A tyrosine on a helical face, with leucines and an aspartate nearby, marks this site on a TPR repeat-containing protein from Reichenbachiella. The binder is a nanobody, and both chains are numbered sequentially, without an antibody scheme. All interfaces here are computer models, and every effect on binding is predicted from them, not measured.

Target sequence: MKRVSILLLAIVTQGQVMAQAPSLDQAHGLLSEGYLEEALDMFNDLEKTNNNNPEFFFLRGSCLSELGENENAIVDLNVSISLDNKNADAFYQRGFAYFTIGDSQMALKDFNQAIVISPTYGEAYLNRGTVQYDLGNAEAACQDWQYALDAGLTLAQALIDQLCKD

Starting nanobody: QVQLQESGGGLVQPGGSLRLSCAASGLISRISFMSWYRQAPGKERELVATTFGGSRETQYADSVKGRFTISRDNAKNTVSLQMNSLKPEDTAVYYCNLIDLMVSSFEPYWGQGTQVTVSS

Folding the sequences together gives this model.
């Protein structure tokens, strides 16, 4: 028996179809709950009506990144940033995708921009520190990990303890 | 949720060798640090060796440099510690450690530990 996991099939009443059209909020909800393939399918259905919406491209790009489709994530995040260049989260997500595919220089550039927009962005400091470590810049890495710790990211304490000598 | 399992501990004579292995039960990104720590009785846990999955950069405690070699196989999700020229001072419980920056983890993962005993 095949499982039906789509909530749109939940209710059929006397001659009525209760399914609603997909919405960006519904796709975002699926993404937030970790239903990544279902979220991506819904995002793809929404593209025609969202082709000038930076939030749409940011959310689908983030979904693609979590699925490990980093090159496709970068394509969507490029569009998101071209439509709205003030979203620190979009720069952070693109930087993370670049870092994952091994482009540490582009990752560094994007994390720098995320921090310029949002100077207290703990995750951006955490991963910029790790990019710096990957590039051989241990002192810069440790400074960034300290900034991430100051922003409340307790995982940074483990990196400092492990890799930063005083 | 990742689980780490160490193996390869045991009893060895001074000057001998052991190879520790740590296997992860989940997917581990290359944006991660895999490390070996040890804790001798009455002492605090200390870092022995670490390796980064991206650049494969390695670091060693001064006390083991030149004698121990950390290696990592990303395809098998394993990290190993080759321990040569073992001394009584190397006697400890050895722990595998993972910091994986791809997952939304707020704390490192730890294995249960494996005992290494170097007896004269």
């Amino acid at each position: 028996m095949k499982r039906v996991s789509i909530l749109l099939l939940a209710i059929v009443t006397q001659g009525q179809v209760m399914a609603q059209a997909p919405s960006l909020d519904q796709a975002h909800g699926l993404l937030s709950e970790g239903y990544l393939e279902e979220a991506l399918d819904m995002f793809n259905d929404l593209e025609k009506t969202n082709n000038n919406n930076p939030e749409f491209f940011f959310l689908r790009g983030s979904c693609l990144s979590e699925l490990g489709e980093n090159e496709n994530a970068i394509v969507d995040l490029n569009v998101s940033i071209s439509l709205d260049n003030k979203n620190a989260d979009a720069f952070y997500q693109r930087g993370f995708a670049y870092f994952t595919i091994g482009d540490s220089q582009m990752a560094l550039k994007d994390f720098n921009q995320a921090i310029v927009i949002s100077p207290t962005y703990g995750e951006a400091y955490l991963n910029r520190g790790t990019v710096q470590y990957d590039l051989g810049n241990a002192e810069a890495a440790c400074q960034d990990w300290q900034y991430a710790l100051d922003a409340g990211l307790t995982l940074a304490q483990a990196l400092i303890d492990q890799l930063c000598k005083d | 949720q990742v689980q780490l399992q160490e193996s390869g501990g045991g009893l060895v004579q001074p000057g001998g060798s052991l190879r520790l292995s740590c296997a992860a039960s989940g997917l581990i990104s290359r944006i991660s640090f895999m490390s070996w720590y040890r804790q001798a009785p009455g002492k605090e846990r200390e870092l022995v060796a670490t390796t980064f999955g991206g650049s494969r950069e390695t670091q060693y405690a001064d006390s083991v440099k030149g004698r121990f070699t950390i290696s990592r196989d990303n395809a098998k999700n394993t990290v190993s510690l080759q321990m040569n020229s073992l001394k009584p001072e190397d006697t400890a419980v050895y722990y595998c450690n993972l910091i994986d920056l791809m997952v939304s983890s707020f704390e490192p993962y730890w294995g249960q530990g494996t005992q290494v005993t170097v007896s004269s």

Each step mutates the template, meaning the best nanobody so far, and is compared with it.

Step 1 is F33E/S55K/F106Y. In CDR1, F33 lies against the target's T130, Y133, W145, L159 and L163; S55 in CDR2 hydrogen-bonds to target D134; and F106 in CDR3 grazes target T154 and L155. The combination is predicted to weaken binding greatly. No reliable pose emerges, so blame is uncertain, though a charge in the largely hydrophobic space around F33 is plausibly costly.

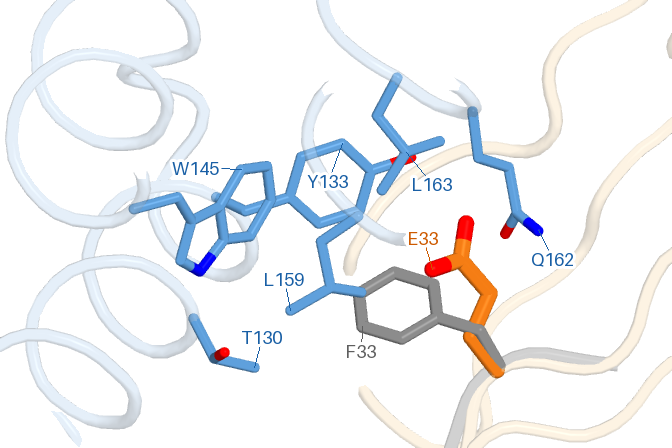
F33E laid onto the earlier pose, with the old side chain gray, the new one orange, and target residues including Y133, W145 and L163 blue. These views use one predicted model apiece and draw its polar contacts as dashes; a bond that most other predictions lack is treated as absent in the text.

Step 2, E57K/F106I/E107G, changes a CDR2 glutamate resting on target Y133 and two CDR3 residues that skim target L155. It is predicted to strengthen binding and becomes the template. K57 still rests on Y133, and I106 and G107 remain peripheral. Binder Q59 gains a hydrogen bond to Y133, while S55 loses its backbone bond to target D134. Removing two negative charges may suit this acidic target, but no mutation is isolated.

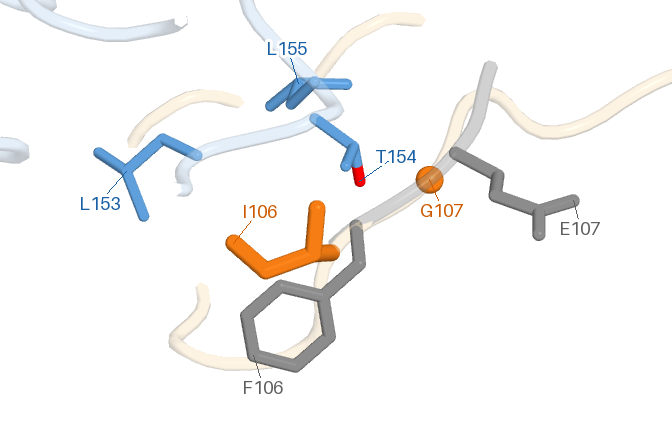
F106I/E107G beside target L153, T154 and L155.

Step 3 makes F33V alone, replacing the ring that meets target T130, Y133, L159 and L163. Predicted binding weakens sharply. Valine reaches only L163, and the nanobody shifts, with its I31 leaving target F96 and T100. Hydrophobicity alone seems insufficient here without the ring's reach.

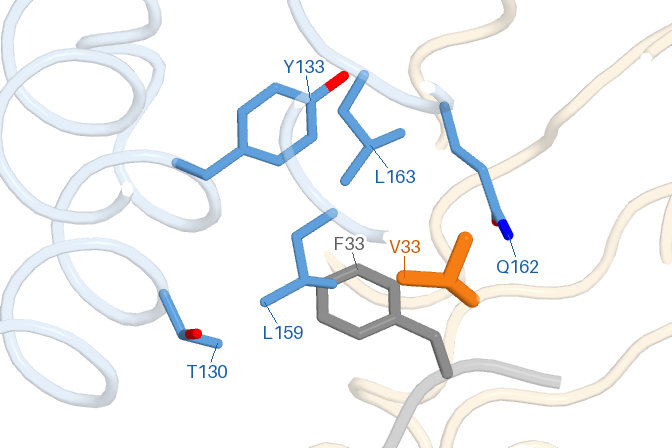
F33V with target T130, Y133, L159 and L163.

In step 4, G54R/V103P alters a CDR2 and a CDR3 residue, neither in consistent contact with the target. The pair is predicted to strengthen binding and is carried forward. R54 lies along target F99 and T100 and forms a salt bridge with D134, while P103 sits against target Y92, Q93 and F96. Binder S104 also gains a hydrogen bond to target E66. Either new patch could contribute, and proline may also steady the loop.

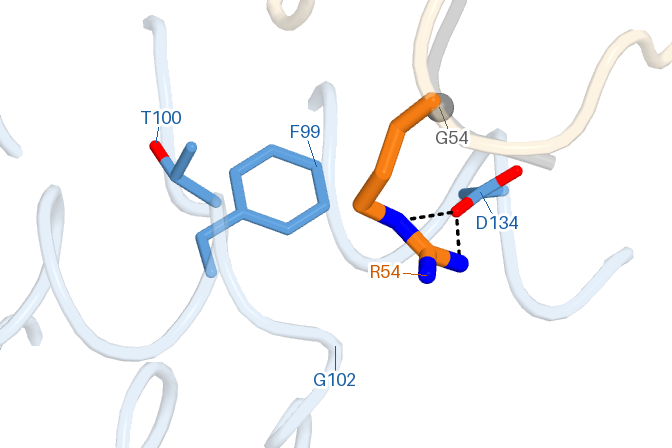
G54R with target F99, T100, G102 and D134.

Step 5 is F33N/Q59F/P103Y. F33 occupies its hollow by target Y133, Q59 hydrogen-bonds to that tyrosine, and P103 touches target Y92, Q93 and F96. Binding is predicted to weaken severely. The variant cannot be placed with confidence; a polar residue at 33 or crowding by the two new rings could be responsible.

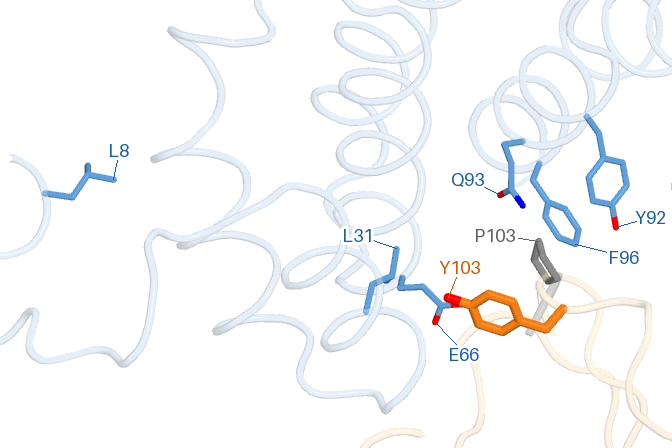
P103Y near target E66, Y92, Q93 and F96.

Step 6, L101G, removes a CDR3 side chain nestled against target L126, T130 and L159. The result is a large predicted weakening of binding. Glycine makes a backbone hydrogen bond to target N127, which apparently cannot repay the lost hydrophobic contact.

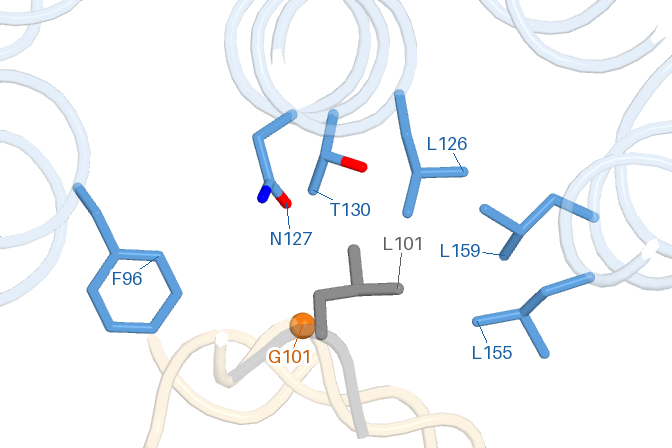
L101G with target L126, N127, T130 and L159.

Step 7 is L27P/L101I. L27 in CDR1 only brushes target L36 and E66, whereas L101 contacts target L126, T130 and L159. Together the mutations are predicted to weaken binding. Isoleucine keeps those three partners and P27 has no stable one, but binder I31 loses target T100 and binder S104 loses its bond to E66. Either the proline or the differently branched side chain may disturb the loops.

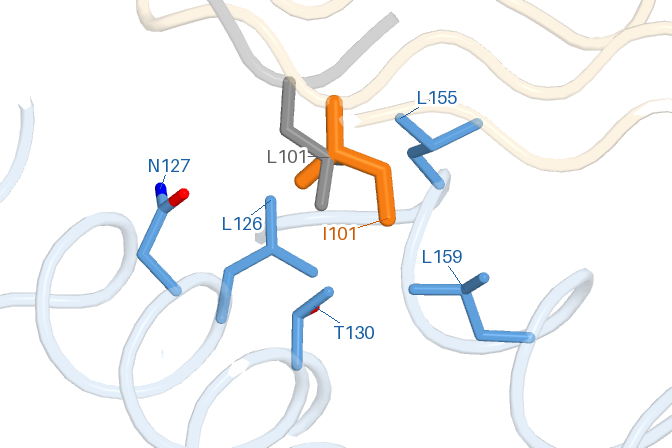
L101I among target L126, T130, L155 and L159.

Step 8 makes F52M in CDR2, where the phenylalanine touches target F99, T130 and D134. Modelled binding weakens. Methionine retains F99 and T130 but not D134, suggesting that a flexible chain covers this surface less well than a flat ring.

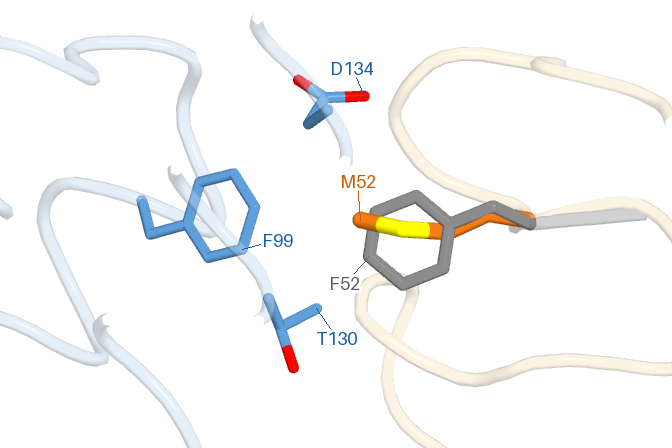
F52M with target F99, T130 and D134.

Step 9, F33L/I99R, replaces the ring beside target Y133 and L163 and a CDR3 isoleucine lying on target L155, A158 and L159. It is predicted to weaken binding substantially. There is no dependable pose to interpret, although both losing the ring and putting arginine on a nonpolar patch could hurt.

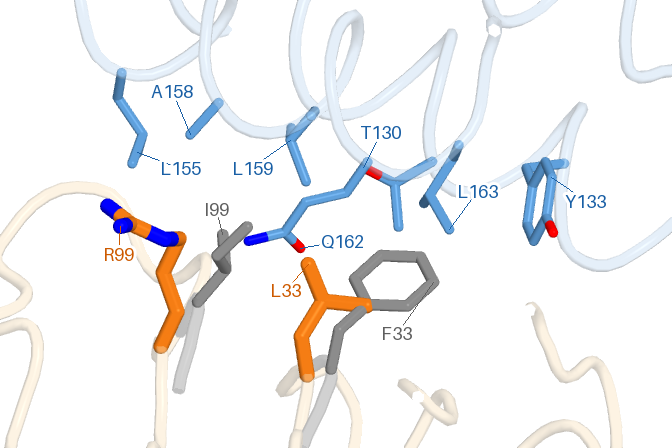
F33L/I99R with target Y133, L155, A158, L159 and L163.

Step 10 is L101F/S105F. L101 sits on target L126, T130 and L159, and S105 in CDR3 has no lasting target partner. Predicted binding is far weaker. F101 meets the same three residues and F105 finds no steady contact, while binder I31, I99 and P103 each lose a partner. The added bulk may lever neighbouring residues off the surface.

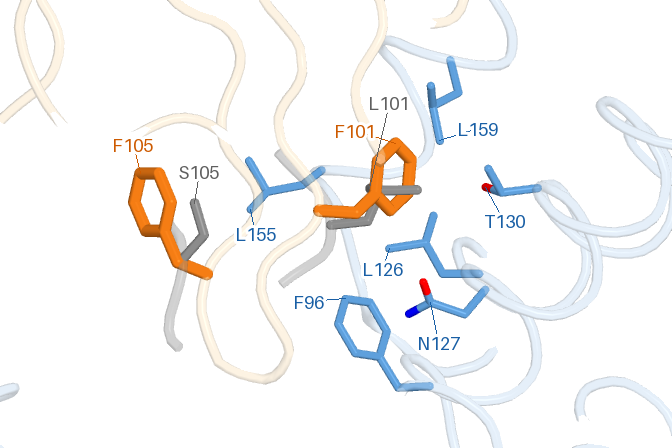
L101F/S105F with target F96, L126, T130 and L159.

In step 11, S35L/F52L/S104T changes two serines that hydrogen-bond to target Q162 and E66, respectively, and the ring over target F99, T130 and D134. The set is predicted to weaken binding greatly. L35 loses Q162, L52 trades F99 for Y133, and T104 keeps the E66 bond. The first two look the likelier causes, since leucine offers neither a hydroxyl nor a ring.

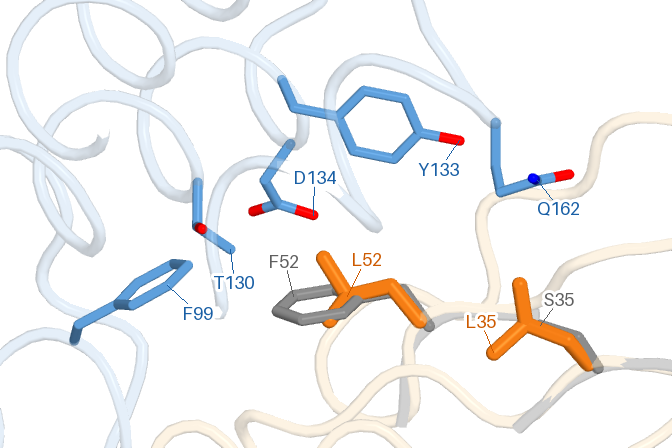
S35L/F52L with target F99, T130, Y133, D134 and Q162.

Step 12 makes M102K, at a CDR3 methionine touching target E66 and F96. This mutation is predicted to strengthen binding and joins the template. Lysine keeps the F96 contact but shows no salt bridge, so the contacts do not explain the gain. General attraction to the acidic target is one possibility.

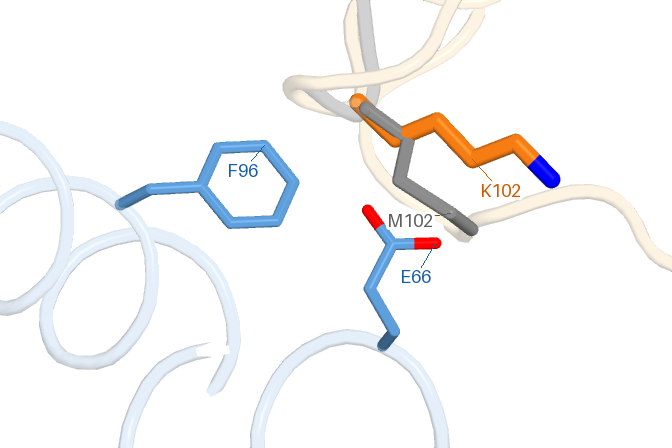
M102K beside target E66 and F96.

Step 13 is L101F alone. In this template, L101 touches target L126, T130, L155 and L159, and its backbone bonds to N127. The swap is predicted to weaken binding. F101 loses L155 and the backbone bond, while binder K102 and P103 lose target F96 and Q93, respectively. The ring probably fits too awkwardly for the loop to settle.

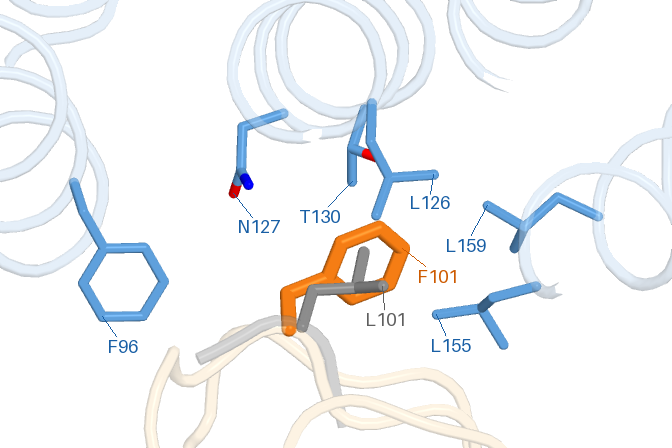
L101F with target F96, L126, N127, T130, L155 and L159.

Step 14, F33T/G107I, changes the ring spanning target T130, Y133, L159 and L163 and a glycine at the edge of target L155. Binding is expected to weaken markedly. No trustworthy pose results, but threonine is close to valine in shape and may likewise leave the hollow underfilled.

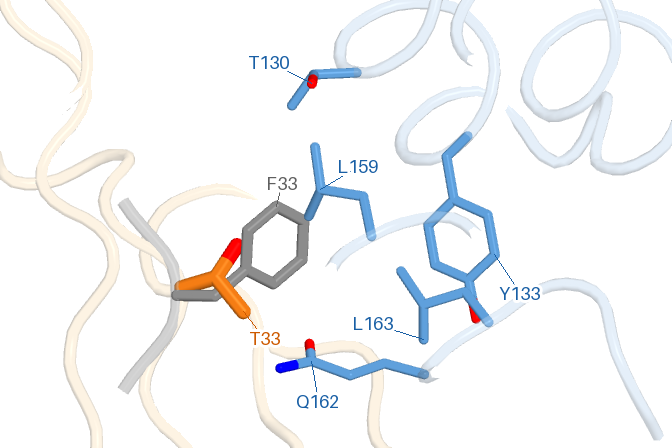
F33T with target T130, Y133, L159 and L163.

Step 15 is F33V/F52L/I106A. F33 and F52 both meet target T130, reaching also to L163 and F99, respectively, while I106 has no regular contact. Computed binding weakens steeply. V33 merely grazes target L159 and Q162, L52 loses F99, and A106 skims target L155. Binder S35 also loses its bond to Q162. F33V was very costly alone on an earlier template and could explain much of this.

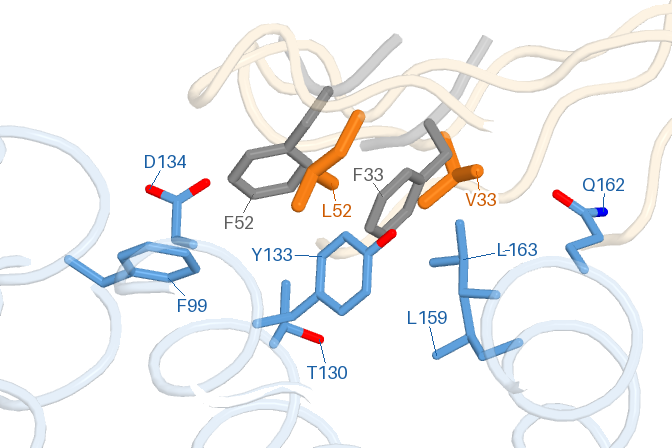
F33V/F52L with target F99, T130, Y133, D134 and L163.

Step 16, L101F/S105R, replaces the leucine set among target L126, T130, L155 and L159 and a serine that just reaches L155. It is predicted to weaken binding greatly. R105 forms a salt bridge with target E66, yet F101 lacks the L155 contact and the backbone bond to target N127, and binder I99 loses target A158. Since L101F alone costs less, arginine seems to add harm in this pairing despite its salt bridge.

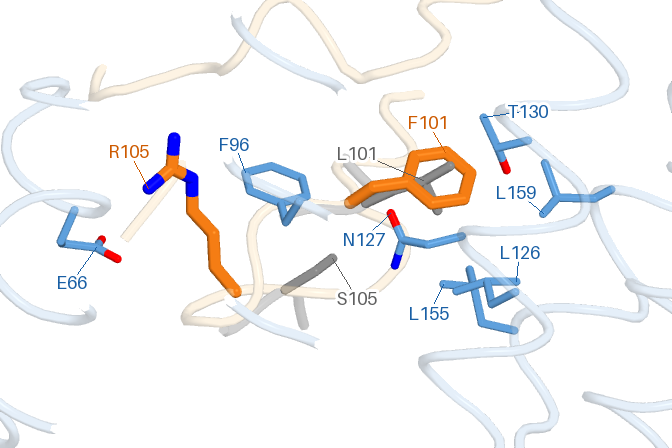
L101F/S105R with target E66, L126, N127, T130 and L159.

The best design is the template from step 12, carrying G54R/E57K/M102K/V103P/F106I/E107G. Its interface is modelled with confidence, and it is predicted to bind far more strongly than the starting nanobody.

Final nanobody: QVQLQESGGGLVQPGGSLRLSCAASGLISRISFMSWYRQAPGKERELVATTFGRSRKTQYADSVKGRFTISRDNAKNTVSLQMNSLKPEDTAVYYCNLIDLKPSSIGPYWGQGTQVTVSS

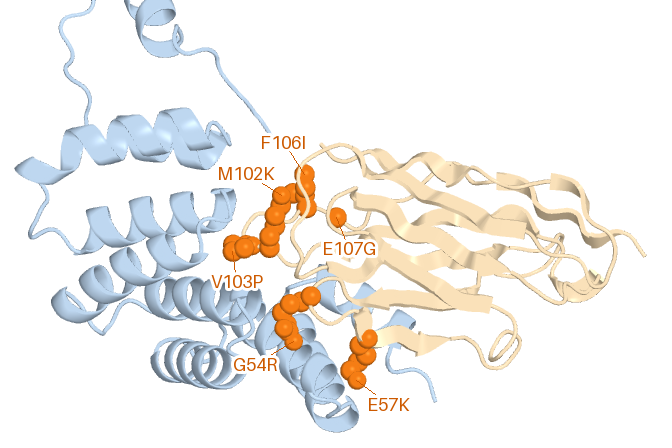
The whole final complex, with the target pale blue, the binder pale orange, and side chains that differ from the start as orange spheres.

The predictions favor a binder with a closely fitted hydrophobic centre: phenylalanine at 33 against target Y133, L159 and L163, phenylalanine at 52 over target F99 and T130, and leucine at 101 against target L126, T130 and L159. Single mutations support each of these. Binder I99 on the target's L155 patch and the S35 hydroxyl at target Q162 also look worth keeping, though they change only in combinations.

Around that centre, the predictions favor lysine at 102, the pairing of arginine at 54 by target D134 with proline at 103 by target Y92 and F96, and the set of mutations that removes the glutamates at 57 and 107. They disfavor smaller or polar residues at 33, losing the ring at 52, and removing or enlarging the side chain at 101. Extra positive charge appears useful at some rim positions, but a new salt bridge does not make up for a poorly fitted centre.